Scientist: The target is a C-type lectin domain-containing protein from Cyanophyceae: MIILSLSEVQITNFSTPWGAEKGICYLGKTFLPINVHANHQEAIAACRRDLDLGMLSIILDDGDRITLCWYFSESFD

The starting nanobody, numbered sequentially rather than by an antibody scheme, is: QVQLVESGGALVQPGGSLRLSCAASGFTSRIRAMRWYRQAPGKEREWVAGIITADGSTSYEDSVKGRFTISRDDARNTVYLQMNSLKPEDTAVYYCAAIVNVRYDPLVVAMYWGQGTQVTVSS

Predicted structure:
Amino acid sequence: MIILSLSEVQITNFSTPWGAEKGICYLGKTFLPINVHANHQEAIAACRRDLDLGMLSIILDDGDRITLCWYFSESFD
Amino acid sequence: QVQLVESGGALVQPGGSLRLSCAASGFTSRIRAMRWYRQAPGKEREWVAGIITADGSTSYEDSVKGRFTISRDDARNTVYLQMNSLKPEDTAVYYCAAIVNVRYDPLVVAMYWGQGTQVTVSS
Repeated sequence: MIILSLSEVQITNFSTPWGAEKGICYLGKTFLPINVHANHQEAIAACRRDLDLGMLSIILDDGDRITLCWYFSESFD
Repeated sequence: QVQLVESGGALVQPGGSLRLSCAASGFTSRIRAMRWYRQAPGKEREWVAGIITADGSTSYEDSVKGRFTISRDDARNTVYLQMNSLKPEDTAVYYCAAIVNVRYDPLVVAMYWGQGTQVTVSS
């Protein structure tokens, strides 16, 4: 369960068939912003739900928004 | 083969409404979220709205809040975008996207895209 600030991540662009998508790089992994929450408690609950479903997620608090992000990569299929 | 098929794009006058649909088929992994994006001529593609399948939670880009509503038919893997109070600035090709687990690593998701449907808001 990780809440990160902007100083702890790198904003990056990654290619999609339709253009560049903004993502968040943390510890060599790219995360896709999924949902914005009103407070830390809502985001933590969503992150716990994702863990229970077997997904890796992080929370970015950038001072304006608290964003739930999912571990993302291009599909092999 | 996996497919996302958008429909419902049309020409409409300012202040009008449209409902877009996106039907997902051929996915062997669970769809974890569905999203709408749009791309106006000469502009970058932008995210518009999203819905998470596990709890139905929705989110919207600021310029469409209160006017657009995303919803999902759980039984059919179909997502809708209800667009009200349309403005000329909403003119764009609207794309559906599905976020699914990667088959070989359940911790990771990937995104699949549709071909788009044209929405034109013109007086």

Where do they meet?

Colleague: The binder's three CDR loops and some framework residues cover target strands carrying E21, P33 to N35, W70 and Y71, along with loop residues W18, M55, F72 and S73 and helix residue R49. All structures and effects here are computed, with no experimental confirmation.

Scientist: Imagine the first trial changes only I52E, in CDR2. How does predicted affinity compare?

Colleague: It is lower. I52 rests against target I34, N35 and W70, while the glutamate version cannot be placed reliably. A charge probably suits this largely nonpolar patch poorly. The start remains the working design, our reference for each swap until something beats it.

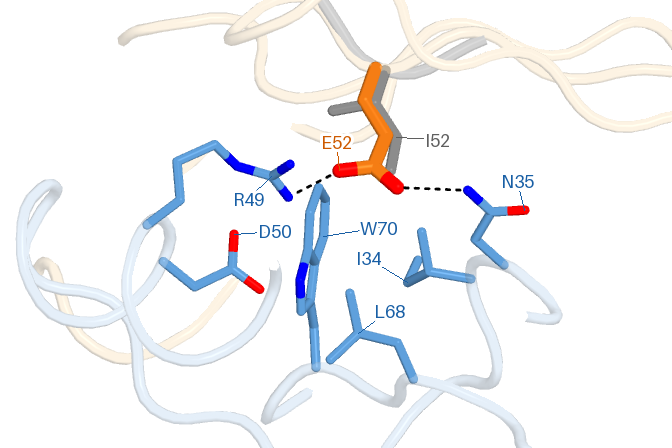
I52E near target I34, N35 and W70, with the old side chain gray, the new one orange and target residues blue. Here and below, any dashes link polar atoms that lie close in one sampled model; the description keeps to bonds found in a majority of the models.

Scientist: Is I99T, in CDR3, predicted to make the binder stick better?

Colleague: No, predicted binding stays roughly where it was. Threonine keeps isoleucine's contact with target W70 but loses L32, while binder S59 settles against target N35. These changes may offset each other. I99 stays.

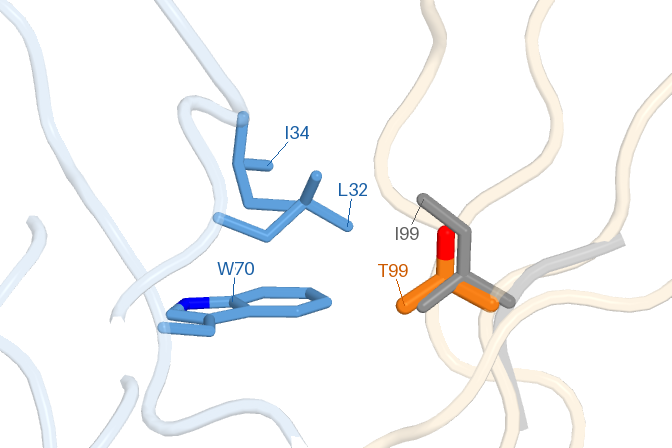
I99T beside target L32, I34 and W70.

Scientist: Is M111I, further along CDR3, likely to hurt?

Colleague: No, the modelled interaction is about as strong. Isoleucine meets target F72, as methionine does, and adds L32 without evident benefit, so M111 stays.

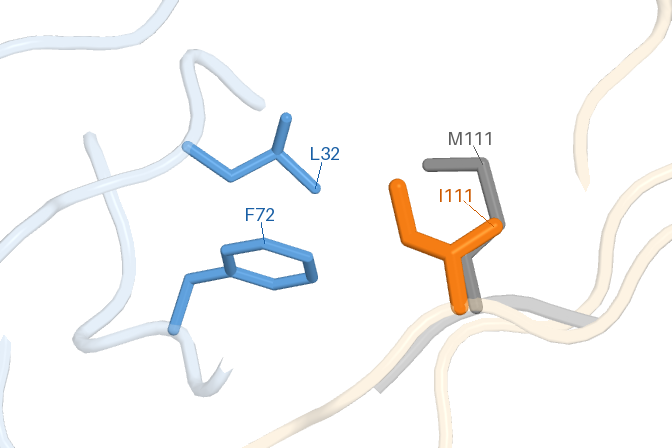
M111I beside target L32 and F72.

Scientist: How would a version with S59T in CDR2 compare?

Colleague: Its predicted affinity is comparable. Serine only grazes target I34 and N35, whereas threonine, with its extra methyl, packs against N35. Elsewhere, binder R45 loses its hydrogen bond to the backbone of target W18. The working design is unchanged.

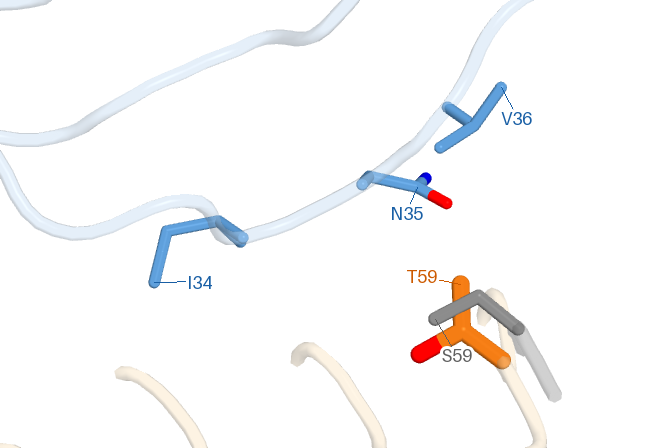
S59T beside target I34, N35 and V36.

Scientist: Does L107A in CDR3 help?

Colleague: Yes, it improves predicted binding. Leucine lies against target M55 and L56; with alanine, that packing gives way to backbone-to-backbone hydrogen bonds with target G54 and L56. Removing leucine may let the main chains pair up. L107A enters the working design.

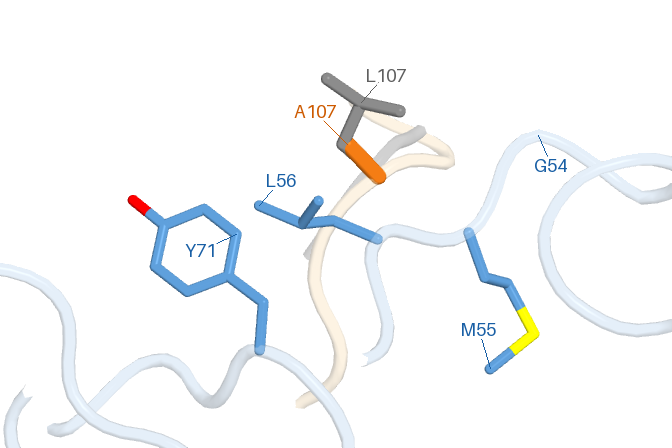
L107A beside target G54, M55 and L56.

Scientist: Is A107Q, at that same position, likely to do harm?

Colleague: No, predicted binding holds about level. Glutamine keeps the same backbone bonds to target G54 and L56, which suggests that the pairing matters more than having a small side chain. A107 stays.

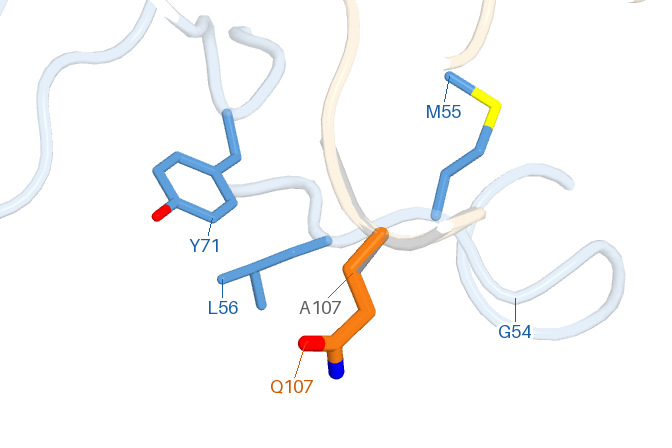
A107Q beside target G54, M55 and L56.

Scientist: Suppose the next trial is R35T, in CDR1. What happens?

Colleague: Predicted affinity is far lower. In the working design, arginine forms a salt bridge with target E21, leans on L32 and hydrogen-bonds to the backbone of P33. The threonine version has no dependable placement; a short, neutral side chain presumably cannot replace that reach and charge. R35 stays.

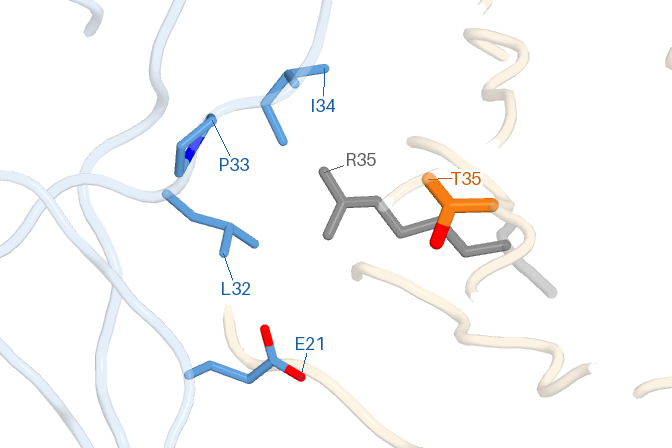
R35T beside target E21, L32 and P33.

Scientist: Is V108A in CDR3 expected to tighten binding?

Colleague: Yes, computed binding improves. Valine touches target Y71, F72 and S73, while alanine keeps only Y71 and S73, and binder A107 loses its bond to target G54. Those losses don't explain the gain, though an unbranched residue may let the loop sit more comfortably. V108A joins L107A in the working design.

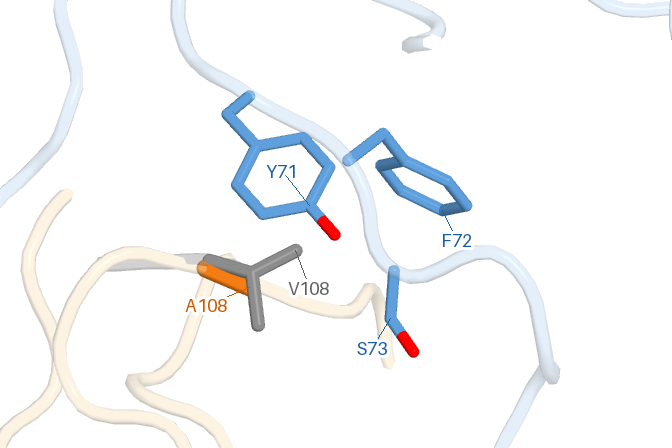
V108A beside target Y71, F72 and S73.

Scientist: Would V102P, also in CDR3, hurt the interaction?

Colleague: Yes, it is predicted to. Valine just brushes target S73, and proline makes no consistent contact. With so little contact at stake, the cost may lie in the loop's shape. V102 stays.

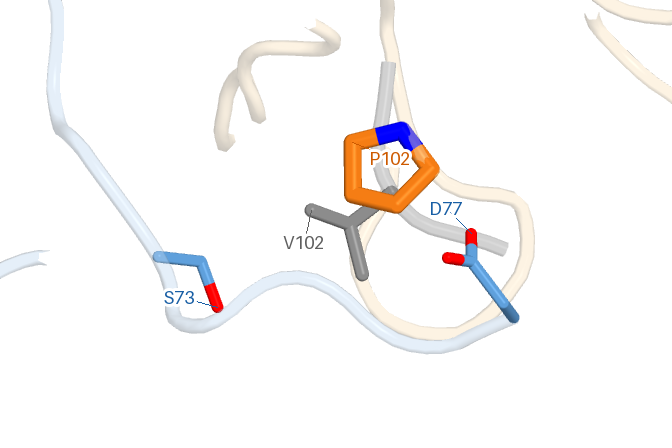
V102P near target S73 and D77.

Scientist: Picture the working design with R32L in CDR1. How does it compare?

Colleague: Its modelled affinity is lower. Both side chains lie against target M55 and W70, so the contacts offer no clear reason. R32 stays.

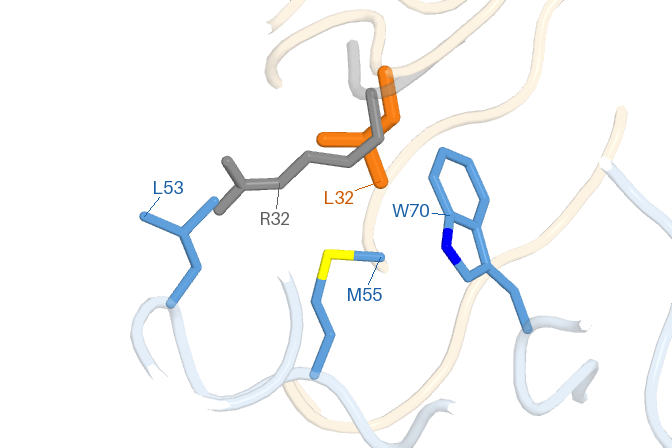
R32L beside target L53, M55 and W70.

Scientist: Does R32I do better than arginine?

Colleague: No, it also worsens predicted binding. Packing against target M55 and W70 persists, and binder I52 gains contact with target R49, but binder Y37 loses its hydrogen bond to target E21. Since both nonpolar replacements fall short, arginine's length or charge may matter, and it stays.

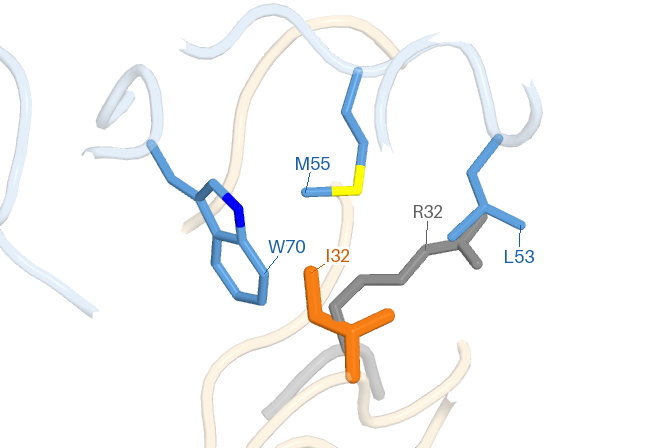
R32I beside target L53, M55 and W70.

Scientist: Is A110V in CDR3 likely to cost anything?

Colleague: No, the predicted interaction is much the same. Alanine skims target F72, while valine reaches F76 with no clear payoff. The working design keeps A110.

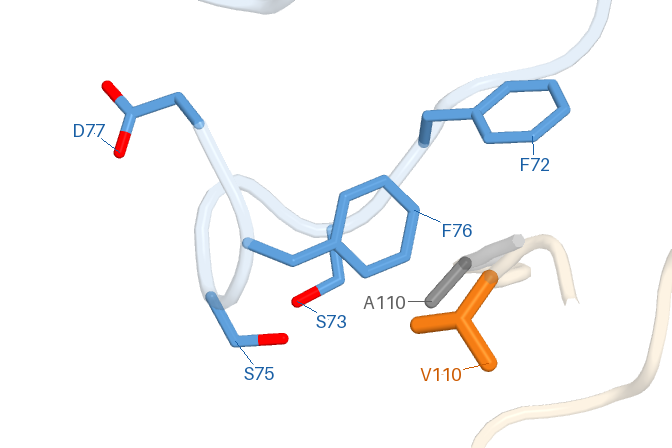
A110V near target F72, S73 and F76.

Scientist: And how would A110R compare?

Colleague: Predicted affinity is again roughly unchanged. In place of alanine's glancing contact, arginine lies along target F76 and D77 and forms a salt bridge with D77. The cost of ordering a long side chain and shedding water may cancel the benefit. A110 stays.

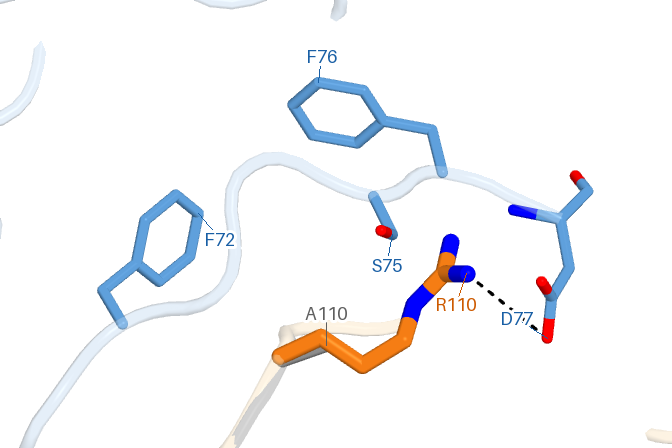
A110R near target F72, F76 and D77.

Scientist: Does N101P in CDR3 improve matters?

Colleague: Yes, predicted binding is stronger. Asparagine scarcely reaches target M55, and proline has no lasting target contact, so direct interactions don't account for it. Proline restricts the backbone and might hold the loop in a suitable shape. The working design now carries N101P/L107A/V108A.

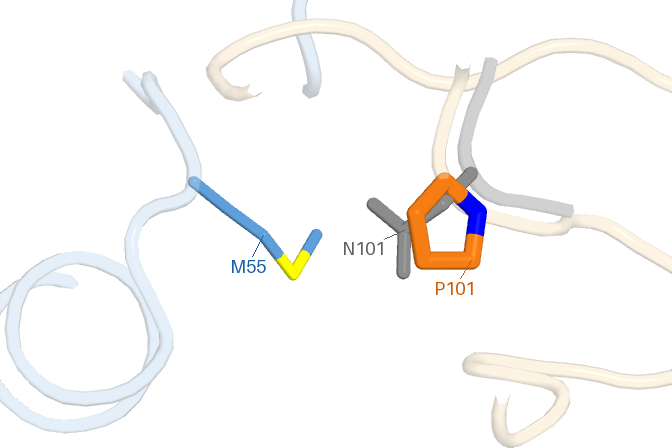
N101P near target M55.

Scientist: Is V109F, in the same loop, likely to hurt?

Colleague: Yes, predicted binding is far worse. Both residues pack against target W70 and F72 and make backbone hydrogen bonds with Y71 and S73. Unchanged partners don't explain the drop, but a bulky ring may crowd a spot where the main chains run close together. V109 stays.

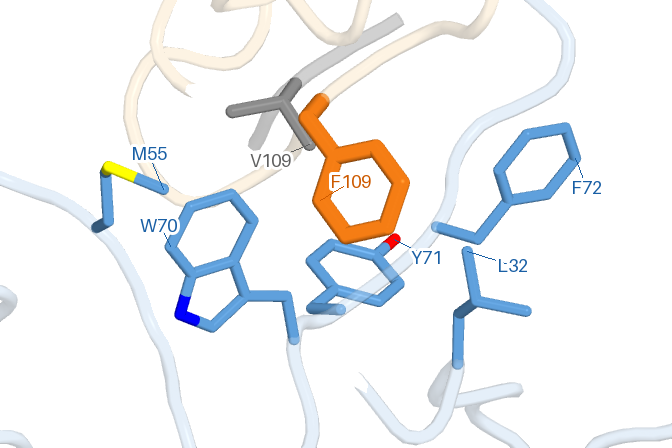
V109F beside target W70, Y71 and F72.

Scientist: Imagine V102L as the only swap. Where does that land?

Colleague: At lower predicted affinity. Valine now sits against target S73, as does leucine. However, binder I99 loses contact with target F72, and binder D105 loses its hydrogen bond to target Y71. As with proline here, the loop's shape may be disturbed. V102 stays.

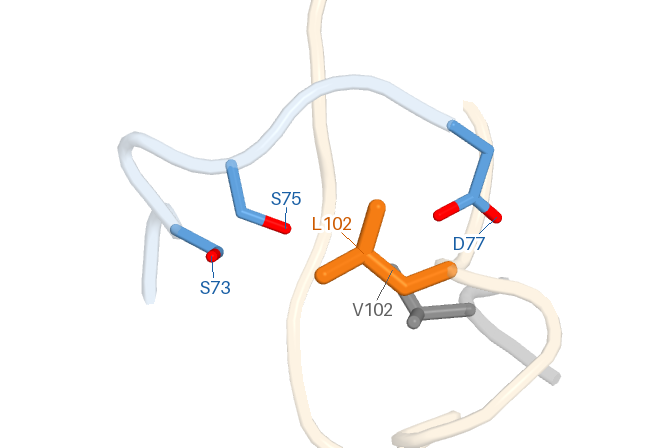
V102L near target S73, S75 and D77.

Scientist: Does A110V help now that the binder has P101?

Colleague: No, computed binding stays about where it was. Alanine's faint contacts with target F72 and S73 become equally faint ones with S75 and F76. Binder D55 gains packing against target R49, while binder D105 loses its bond to target Y71. A110 stays.

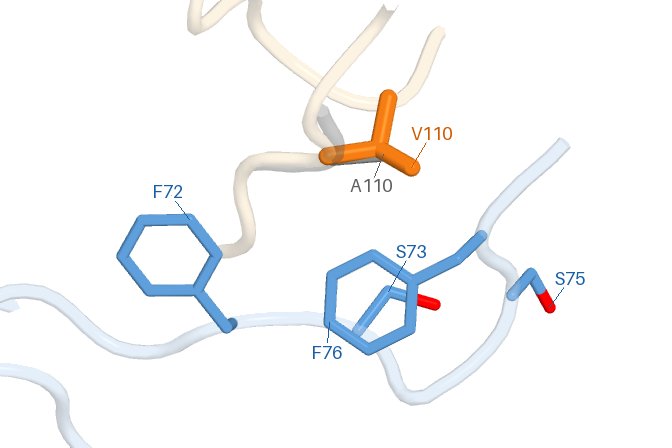
A110V near target F72, S73, S75 and F76.

Scientist: Which design ranks highest overall?

Colleague: N101P/L107A/V108A, which is predicted to bind far better than the start, with moderate confidence in its modelled interface. Its sequence is: QVQLVESGGALVQPGGSLRLSCAASGFTSRIRAMRWYRQAPGKEREWVAGIITADGSTSYEDSVKGRFTISRDDARNTVYLQMNSLKPEDTAVYYCAAIVPVRYDPAAVAMYWGQGTQVTVSS

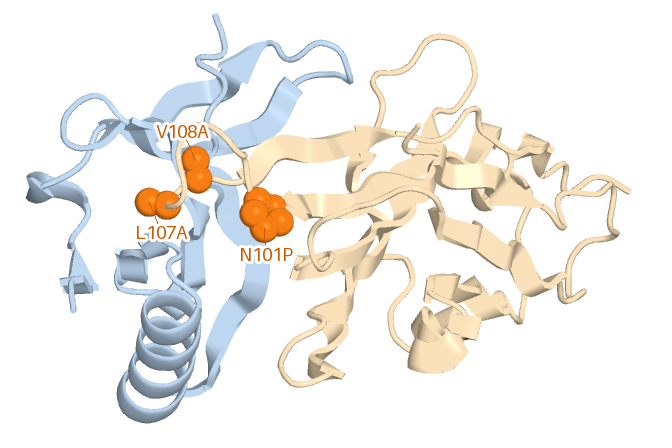
The whole final complex, with the target pale blue, the binder pale orange and the side chains that differ from the start as orange spheres.

Scientist: So what does this target want from a binder?

Colleague: The predictions favor a CDR3 that pairs backbone to backbone with the target, through binder 107 at target L56 and binder V109 at target Y71 and S73. They prefer alanine or glutamine to leucine at 107, alanine to valine at 108, proline at 101, and valine at both 102 and 109.

Around that, they favor the binder's long, charged R35 near target E21 and P33, R32 across target M55 and W70, and nonpolar I52 against target I34 and N35. The model also has salt bridges from binder D55 and D62 to target R49 and R65 respectively, and framework packing against target W18, though no swap tests those directly.

The swaps tried at binder 59, 99, 110 and 111 make little predicted difference, even when they add contacts. The predictions argue most strongly against phenylalanine at 109 and threonine at 35, and also against glutamate at 52, leucine or isoleucine at 32, and proline or leucine at 102.